Q: What is the target here? These are the sequences I'm starting from.
Target: MLKILVIDDDMDVCEIMKICLRDLGHEVVTFNNGPEGIQKCDESYDLVITDRRMPGMLGEEVIHKIKRLFPNIRAVLMTGDLNEAVRPTIIAAGAEEIWPKPLDLDRVKQFLENFYKGGEKENGKDKSY
Starting design, a minibinder: PVPEFRRKAQELRDELRRLQATAGPTDPDVAAAAIRKTITRMWNTIKEMLSANRRSDDPDEQAQIMAVVYAVLDDNNAAMRLLKAVEAR

A model of the two together, with the target as the first chain:
Amino acid sequence: MLKILVIDDDMDVCEIMKICLRDLGHEVVTFNNGPEGIQKCDESYDLVITDRRMPGMLGEEVIHKIKRLFPNIRAVLMTGDLNEAVRPTIIAAGAEEIWPKPLDLDRVKQFLENFYKGGEKENGKDKSY
Amino acid sequence: PVPEFRRKAQELRDELRRLQATAGPTDPDVAAAAIRKTITRMWNTIKEMLSANRRSDDPDEQAQIMAVVYAVLDDNNAAMRLLKAVEAR
Repeated sequence: MLKILVIDDDMDVCEIMKICLRDLGHEVVTFNNGPEGIQKCDESYDLVITDRRMPGMLGEEVIHKIKRLFPNIRAVLMTGDLNEAVRPTIIAAGAEEIWPKPLDLDRVKQFLENFYKGGEKENGKDKSY
Repeated sequence: PVPEFRRKAQELRDELRRLQATAGPTDPDVAAAAIRKTITRMWNTIKEMLSANRRSDDPDEQAQIMAVVYAVLDDNNAAMRLLKAVEAR
């Protein structure tokens, strides 16, 4: 079970994310603007998922501020506007992935299923440190 | 509004079935464009249903709307899988 912060000014996106992520067994808290999401964020969150274009604050700024306050929170950005010129800025802010809208909910599910797996192989090899 | 949402959801499912049947013989770019259009329609229909759910005062109506939302979400996932298969060609 993860605790997930979702920030999107589109209330329908927030509701869809709540439906899908809670059905997978995760705790989900949503906000409709960057400043409130940052203010309410704390060390208990595992993941922030934020829209890029929101009134008053871009998603990469949200990620940058959250990562500065809480470096262990992982971050993903959602966008309906794929602009390759801004991709380096988004990655530099701390986003691990950029999810195009409309969201691929299977990709979201797979990302969450693999949240802690890092380095594991599927072909029957034992896990090792 | 539930009968109308069920009818629209069935139309979207029927469209998905047609796309699944024709994607192989169709030019990948043409197939991908048609699938993307259907995904957008599914997403807009889900938004319409969520808006109606928020306006409803009837828990039975709300439950019936949400059942249709889940059905269209499942179909949207299938449409997205089809899109990825077509784009990999």

A: It is a response regulatory domain-containing protein from Candidatus Nealsonbacteria. Domains of this family act as signalling switches, typically controlled by phosphorylation of an aspartate. Everything here is computed, not measured: the structures are models, and every effect on binding comes from how a structure prediction model scores the interface. Whether any of these designs really binds is unknown.

Q: Which part of the target does the binder face?

A: One helix, with the loop residue just before it, and a second loop that runs into another helix. The first stretch offers the target's Met11, Ile16, Ile19 and Cys20 as greasy surface, among the acids Asp10, Asp12, Glu15 and Asp23. The second offers Lys101, Pro102, Leu103 and Asp104, then Leu105, Asp106 and Arg107. The binder meets them with its helices 2 and 3. Each variant below is built on the best design so far, and replaces it only if the calculation favors it.

Q: Take Arg54Glu on the binder's helix 2 together with Tyr70Arg on helix 3. How does that variant fare?

A: It is strongly disfavored by the calculation. Arg54 lies against the target's Met11 and pairs with Asp12; Glu54 keeps no lasting contact. Arg70 still reaches Ile19 and adds a salt bridge with Asp23. A likely reason is that an acid at 54 is repelled by the acidic target surface, though the two changes are not separated.

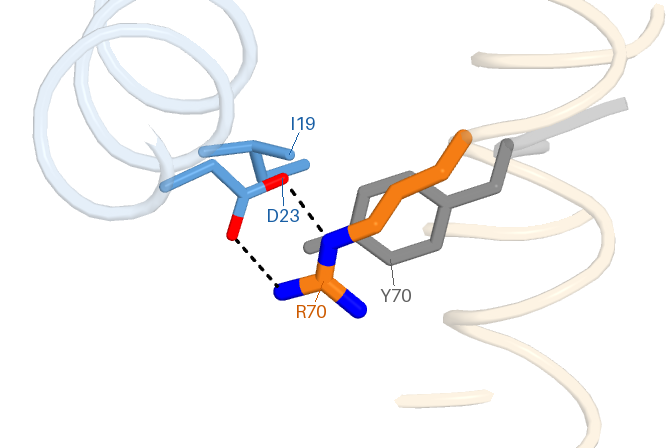
Close-up of Tyr70Arg with the target's Ile19 and Asp23; the old side chain is gray, the new one orange and the target's residues blue. In every panel, a dashed line is a polar contact in that particular model; a bond that most other predictions lack is treated as absent in the text.

Q: What about Leu50Lys on helix 2 with Arg81Leu on helix 3?

A: The calculation strongly disfavors this pair. Leu50 covers the target's Glu15 and Ile16, while Arg81 forms a salt bridge with Asp106. The model does not settle on a trustworthy placement for the variant, so its new contacts can't be read. Putting a charge where Leu50 met Ile16 may be costly, but the cause stays open.

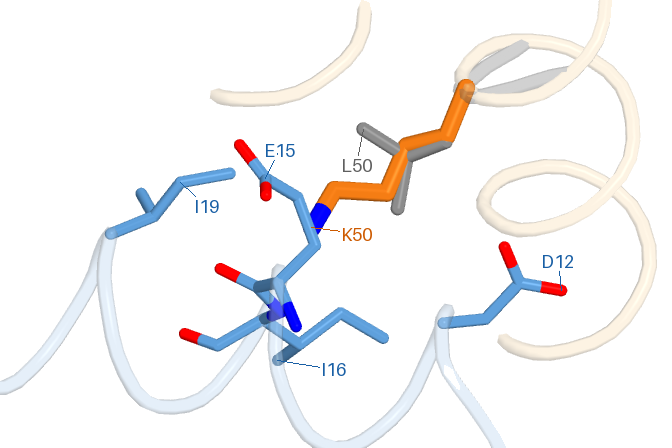
Close-up of Leu50Lys, laid onto the earlier design's pose, with the target's Asp12, Glu15, Ile16 and Ile19.

Q: Next, three changes together: Gly24Pro in a binder loop, and Asn76Tyr and Lys84Arg on helix 3.

A: This variant is strongly favored by the calculation, and all three changes are carried forward. Asn76 only grazes the target's Leu103; Tyr76 covers Pro102 and Leu105 and hydrogen-bonds to the backbone of Leu103. Arg84 keeps the salt bridge Lys84 had with Asp104, and residue 24 touches nothing steadily either way. The larger aromatic side chain at 76 is the most visible gain, but no variant isolates it.

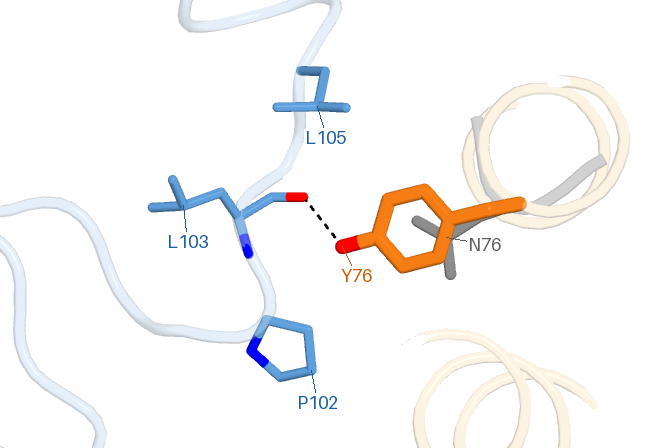
Close-up of Asn76Tyr with the target's Pro102, Leu103 and Leu105.

Q: On that new best design, what do Lys47Arg on helix 2, and Met66Thr and Arg84Tyr on helix 3, do?

A: Together they are strongly disfavored. Arg47 holds on to Asp10 and adds a salt bridge with Asp12, so nothing visible is lost there. Thr66 gives up a light touch on Ile19, and Tyr84 loses the salt bridge with Asp104. The losses at 66 and 84 probably outweigh the gain at 47, though their shares can't be told apart.

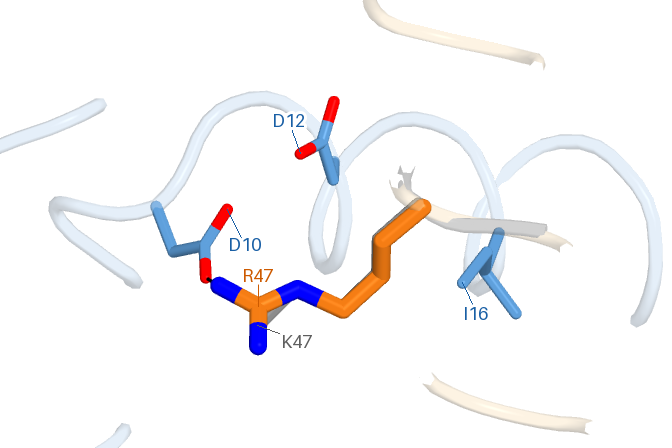
Close-up of Lys47Arg with the target's Asp10, Asp12 and Ile16.

Q: Now Val68Ile and Met80Trp, both on helix 3.

A: The calculation strongly favors this variant, so both changes join the best design so far. Met80 sits against the target's Asp104. Trp80 keeps that contact, adds Leu103 and hydrogen-bonds to Leu103's backbone. Residue 68 has no steady contact before or after. The likely reason is that tryptophan brings both a broad aromatic surface and a polar group, although the pair was changed together.

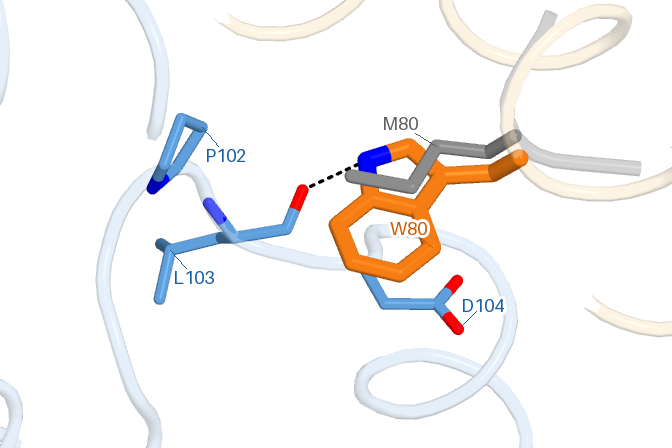
Close-up of Met80Trp with the target's Pro102, Leu103 and Asp104.

Q: How does Leu50Pro on helix 2 do alongside Tyr70Arg and Arg81Asp on helix 3?

A: Badly: the variant is strongly disfavored by the calculation. Leu50 now covers Glu15, Ile16 and Ile19, and Pro50 keeps only Glu15. Arg70 trades Ile19 for a salt bridge with Asp23, while Asp81 replaces a salt bridge to Asp106 with a like charge nearby. Proline tends to disturb a helix and Asp81 should be repelled, so either could contribute.

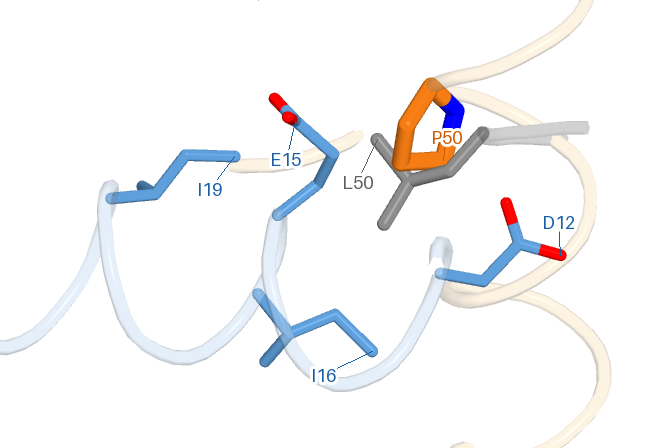
Close-up of Leu50Pro with the target's Asp12, Glu15, Ile16 and Ile19.

Q: And Tyr70Phe with Arg81Ile, both on helix 3?

A: This one is neither favored nor disfavored, so the best design so far stands. Phe70 still lies against the target's Ile19, which asks only for a nonpolar surface. Ile81 drops the salt bridge with Asp106. That loss appears to cost little here, perhaps because an exposed charge pair often adds little.

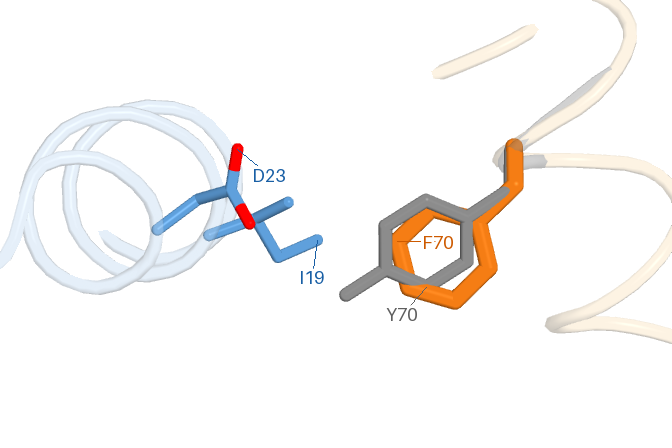
Close-up of Tyr70Phe with the target's Ile19 and Asp23.

Q: What happens with Ile46Phe and Arg54Tyr, both on helix 2?

A: The variant is strongly disfavored. Phe46 stays against Ile16, as Ile46 did. Tyr54 keeps Met11 but loses the salt bridge that Arg54 makes with Asp12. Losing a positive charge beside an acid is the clearer explanation, though the bulkier Phe46 is not ruled out.

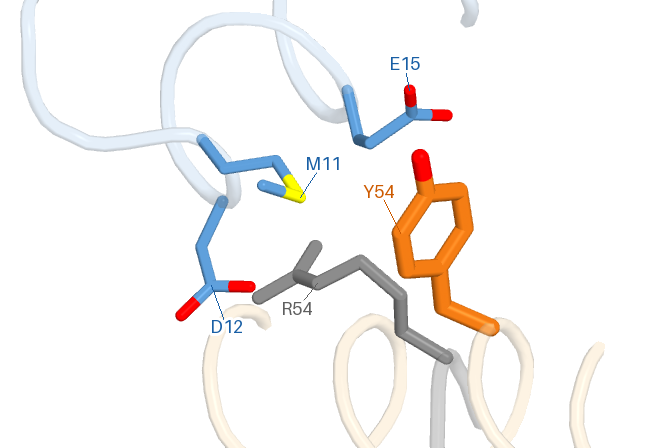
Close-up of Arg54Tyr with the target's Met11, Asp12 and Glu15.

Q: Consider Trp43Tyr on helix 2, with Val69Leu and Arg81Ser on helix 3.

A: That combination is plainly disfavored by the calculation, though less severely than a strongly disfavored one. Trp43 spans the target's Ile16, Lys101, Pro102 and Leu103; Tyr43 keeps only Ile16 and Pro102. Residue 69 grazes Ile19 in both cases, and Ser81 loses the salt bridge with Asp106. The smaller ring at 43 probably matters most, since Arg81Ile gave up the same bridge without a clear penalty.

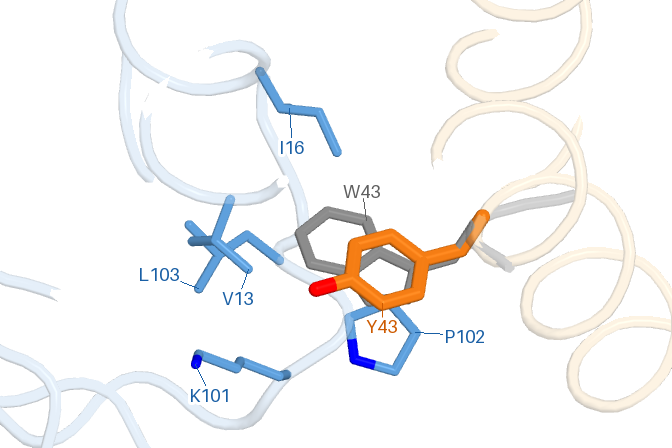
Close-up of Trp43Tyr with the target's Val13, Ile16, Lys101, Pro102 and Leu103.

Q: Does the calculation care about Tyr70Asp and Tyr76His, both on helix 3?

A: Not noticeably; the variant scores level with the best design so far, which is kept. Asp70 loses Ile19 altogether. His76 gives up Pro102, Leu103 and Leu105 as packing partners but keeps the hydrogen bond to Leu103's backbone. That retained bond may offset some of the lost surface.

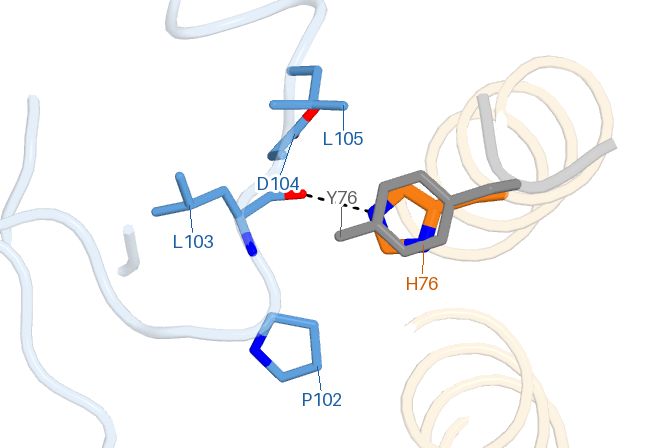
Close-up of Tyr76His with the target's Pro102, Leu103, Asp104 and Leu105.

Q: Then Lys47Met and Ser51Leu on helix 2, with Arg81Ile on helix 3?

A: Strongly disfavored. Lys47 pairs with the target's Asp10 and lies along Asp12 and Val13; Met47 reaches Ile16 but cannot pair with Asp10. Leu51 loses the hydrogen bond that Ser51's own backbone makes to Asp12, and Ile81 loses Asp106. The missing positive charge at 47 is a plausible cause, with Ser51Leu a possible partner in it.

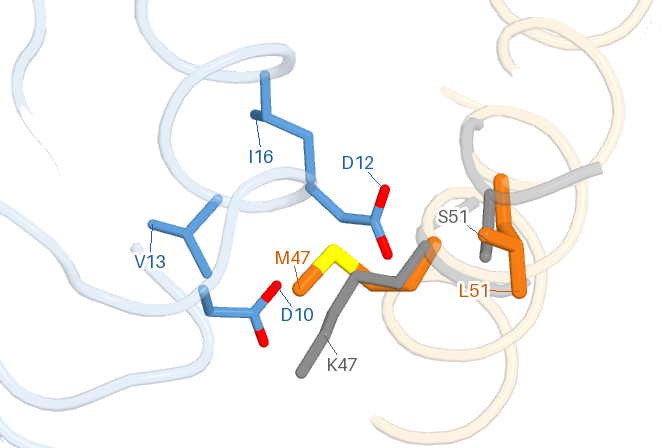
Close-up of Lys47Met and Ser51Leu with the target's Asp10, Asp12, Val13 and Ile16.

Q: Try Tyr70Trp and Trp80Ile on helix 3.

A: The calculation strongly disfavors them together. Trp70 keeps Ile19 and adds Asp23, so its contacts show no loss. Ile80 touches Asp104 and Asp106 but loses Leu103, including the hydrogen bond to its backbone. Isoleucine has no polar group to replace that bond, which probably explains much of the result.

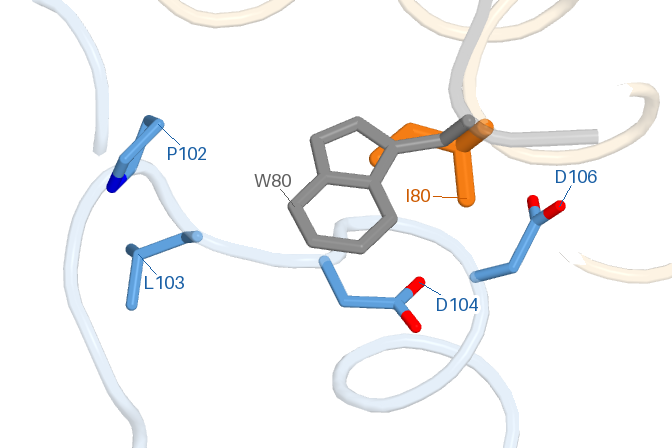
Close-up of Trp80Ile with the target's Pro102, Leu103, Asp104 and Asp106.

Q: What of Val69Tyr, Tyr70Phe and Tyr76Phe, all on helix 3?

A: No real difference: the calculation neither favors nor disfavors this variant. Phe76 loses the hydrogen bond to Leu103's backbone yet still covers Pro102, Leu103 and Leu105. Tyr69 now rests on Ile19, as Phe70 does, and Ser51 gains a hydrogen bond to Asp12. The preserved aromatic surface at 76, with those small gains, may make up for the lost bond.

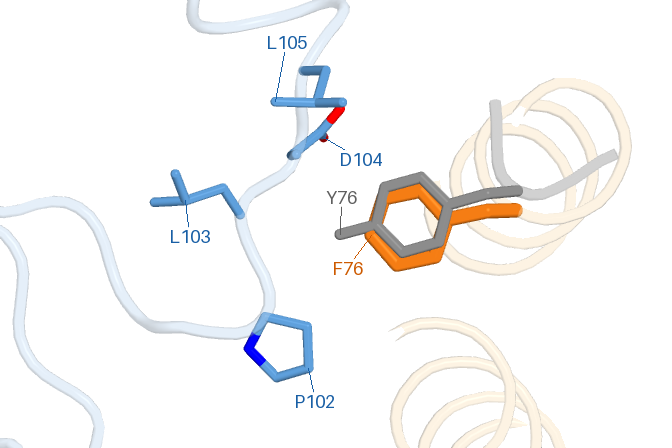
Close-up of Tyr76Phe with the target's Pro102, Leu103, Asp104 and Leu105.

Q: How about Ile46Leu on helix 2 with Arg81Lys on helix 3?

A: It comes out even with the best design so far, which stays in place. Leu46 touches Ile16 more lightly than Ile46 does, and Lys81 makes no lasting contact where Arg81 pairs with Asp106. Leucine is as greasy as isoleucine and similar in size, which may be why the swap is tolerated.

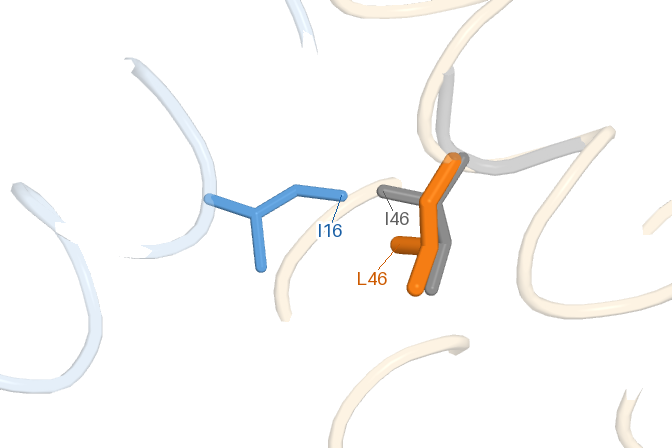
Close-up of Ile46Leu with the target's Ile16.

Q: Leu50Pro again, this time with only Arg81Ile beside it?

A: The variant is strongly disfavored by the calculation. Pro50 again keeps Glu15 but loses Ile16 and Ile19, and Ile81 loses Asp106. Lys47 and Leu73 pick up contacts with Ile16 and Cys20, without rescuing the score. Since Arg81Ile was tolerated beside Tyr70Phe, proline's poor fit within a helix is the likelier cause.

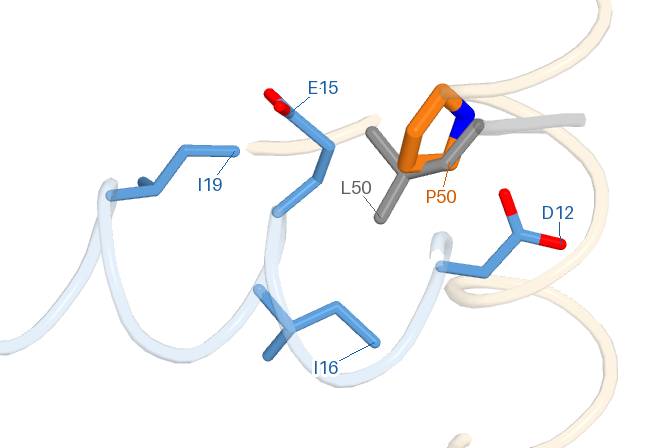
Close-up of Leu50Pro with the target's Asp12, Glu15, Ile16 and Ile19.

Q: Next, Leu73Met and Trp80His on helix 3.

A: Neither favored nor disfavored. His80 keeps the hydrogen bond to Leu103's backbone and its contact with Asp104, losing only the packing on Leu103. Met73 lies against Ile19, where Leu73 grazed Ile19, Cys20 and Leu105. Histidine is smaller than tryptophan but still aromatic and polar, which probably helps it stand in.

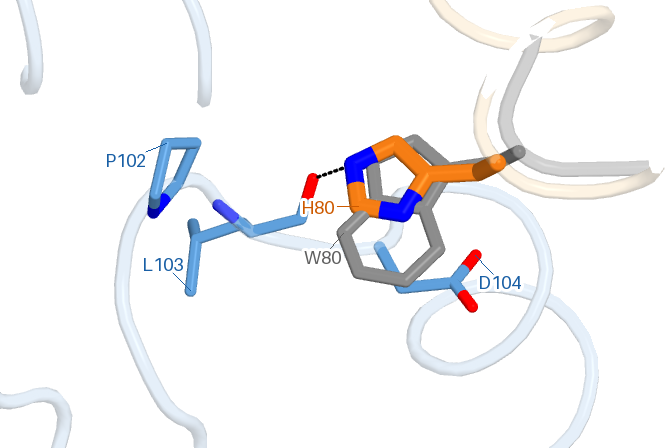
Close-up of Trp80His with the target's Pro102, Leu103 and Asp104.

Q: And Ser51Lys on helix 2 with Met66Phe on helix 3?

A: The score hardly moves, so neither change is adopted. Lys51 loses the backbone hydrogen bond to Asp12 but lies against that same acid, where its positive charge is probably welcome. Phe66 covers Ile19 just as Met66 does, and Tyr70 gains contact with Asp23.

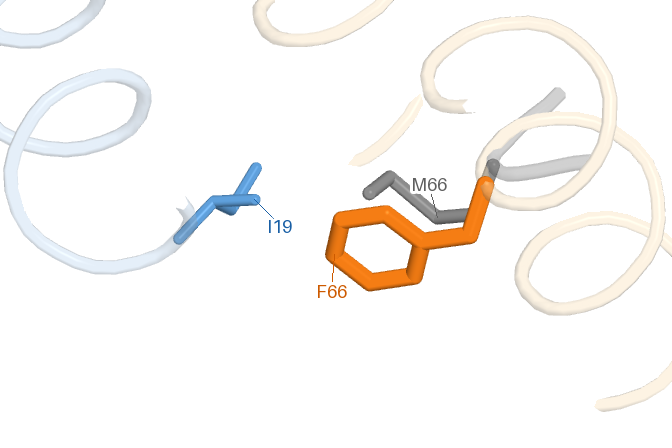
Close-up of Met66Phe with the target's Ile19.

Q: What if Met66Phe is paired with Arg84Ser, also on helix 3?

A: The result is again level with the best design so far. Arg84 pairs with Asp104 and Asp106 but also sits near Arg107, a like charge; Ser84 merely grazes Asp104. Relief from that repulsion may offset the lost attraction. Phe66 touches Glu15 and Ile19 lightly, and Leu73 gains Cys20.

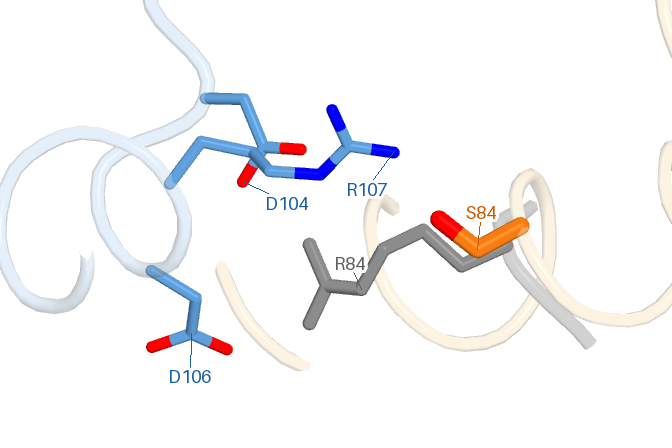
Close-up of Arg84Ser with the target's Asp104, Asp106 and Arg107.

Q: Now Trp43Met on helix 2 with Arg84Tyr on helix 3.

A: The calculation strongly disfavors this variant. Met43 keeps Ile16 and Pro102 but loses Lys101 and Leu103, the same contacts Tyr43 lost. Tyr84 swaps its salt bridges for a hydrogen bond to Asp104. Losing tryptophan's broad aromatic surface is a likely cause, but Tyr84 may share in it.

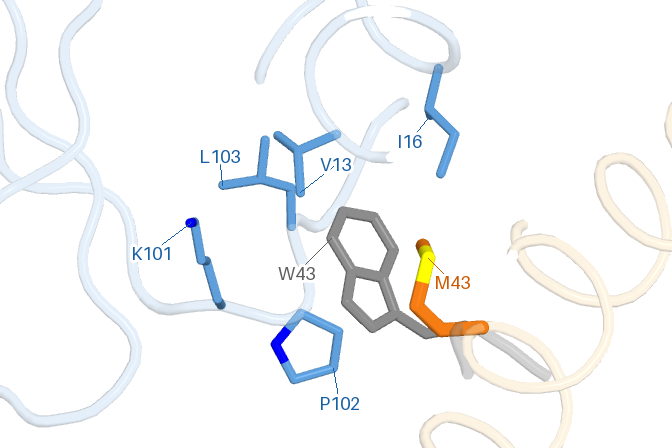
Close-up of Trp43Met with the target's Val13, Ile16, Lys101, Pro102 and Leu103.

Q: So which design ends up best, and what sets it apart from the start?

A: The best is the starting design plus Gly24Pro, Asn76Tyr, Lys84Arg, Val68Ile and Met80Trp. It is strongly favored over the start, and its predicted interface is confident.
Final design: PVPEFRRKAQELRDELRRLQATAPPTDPDVAAAAIRKTITRMWNTIKEMLSANRRSDDPDEQAQIMAIVYAVLDDYNAAWRLLRAVEAR

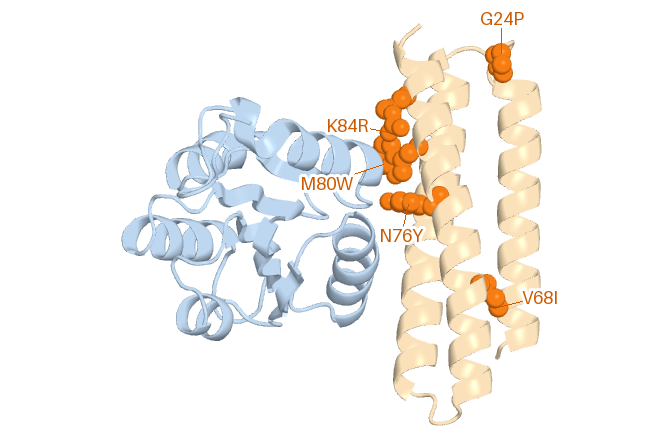
The whole final complex, target pale blue and binder pale orange, with the side chains that differ from the start as orange spheres.

Q: What does this target want from a binder?

A: The predictions favor broad aromatic side chains facing the target's 102–105 stretch. Trp43 looks hard to replace, since tyrosine and methionine both came with losses. At 80, tryptophan or histidine serves, while isoleucine appears in a strongly disfavored pair. At 76, tyrosine is tolerant: histidine and phenylalanine each keep part of its role and score about the same.

Against the target's first helix, they favor a greasy residue at 50 that suits a helix, such as leucine; proline and lysine there are best avoided. Position 46 accepts isoleucine or leucine, and 66 methionine or phenylalanine. Position 70 is permissive, as even aspartate is tolerated beside Tyr76His.

Positive charge seems most useful at 54, near Asp12, and probably at 47, near Asp10. Both keep some doubt, because their replacements were always tested in company. Arg81 and Arg84 pair with acids too, yet look less essential: isoleucine or lysine at 81 and serine at 84 each appear in variants that hold level. Tyrosine at 84 is a poorer bet, though never tested alone. Above all, avoid placing new acids against this largely acidic surface without a clear reason.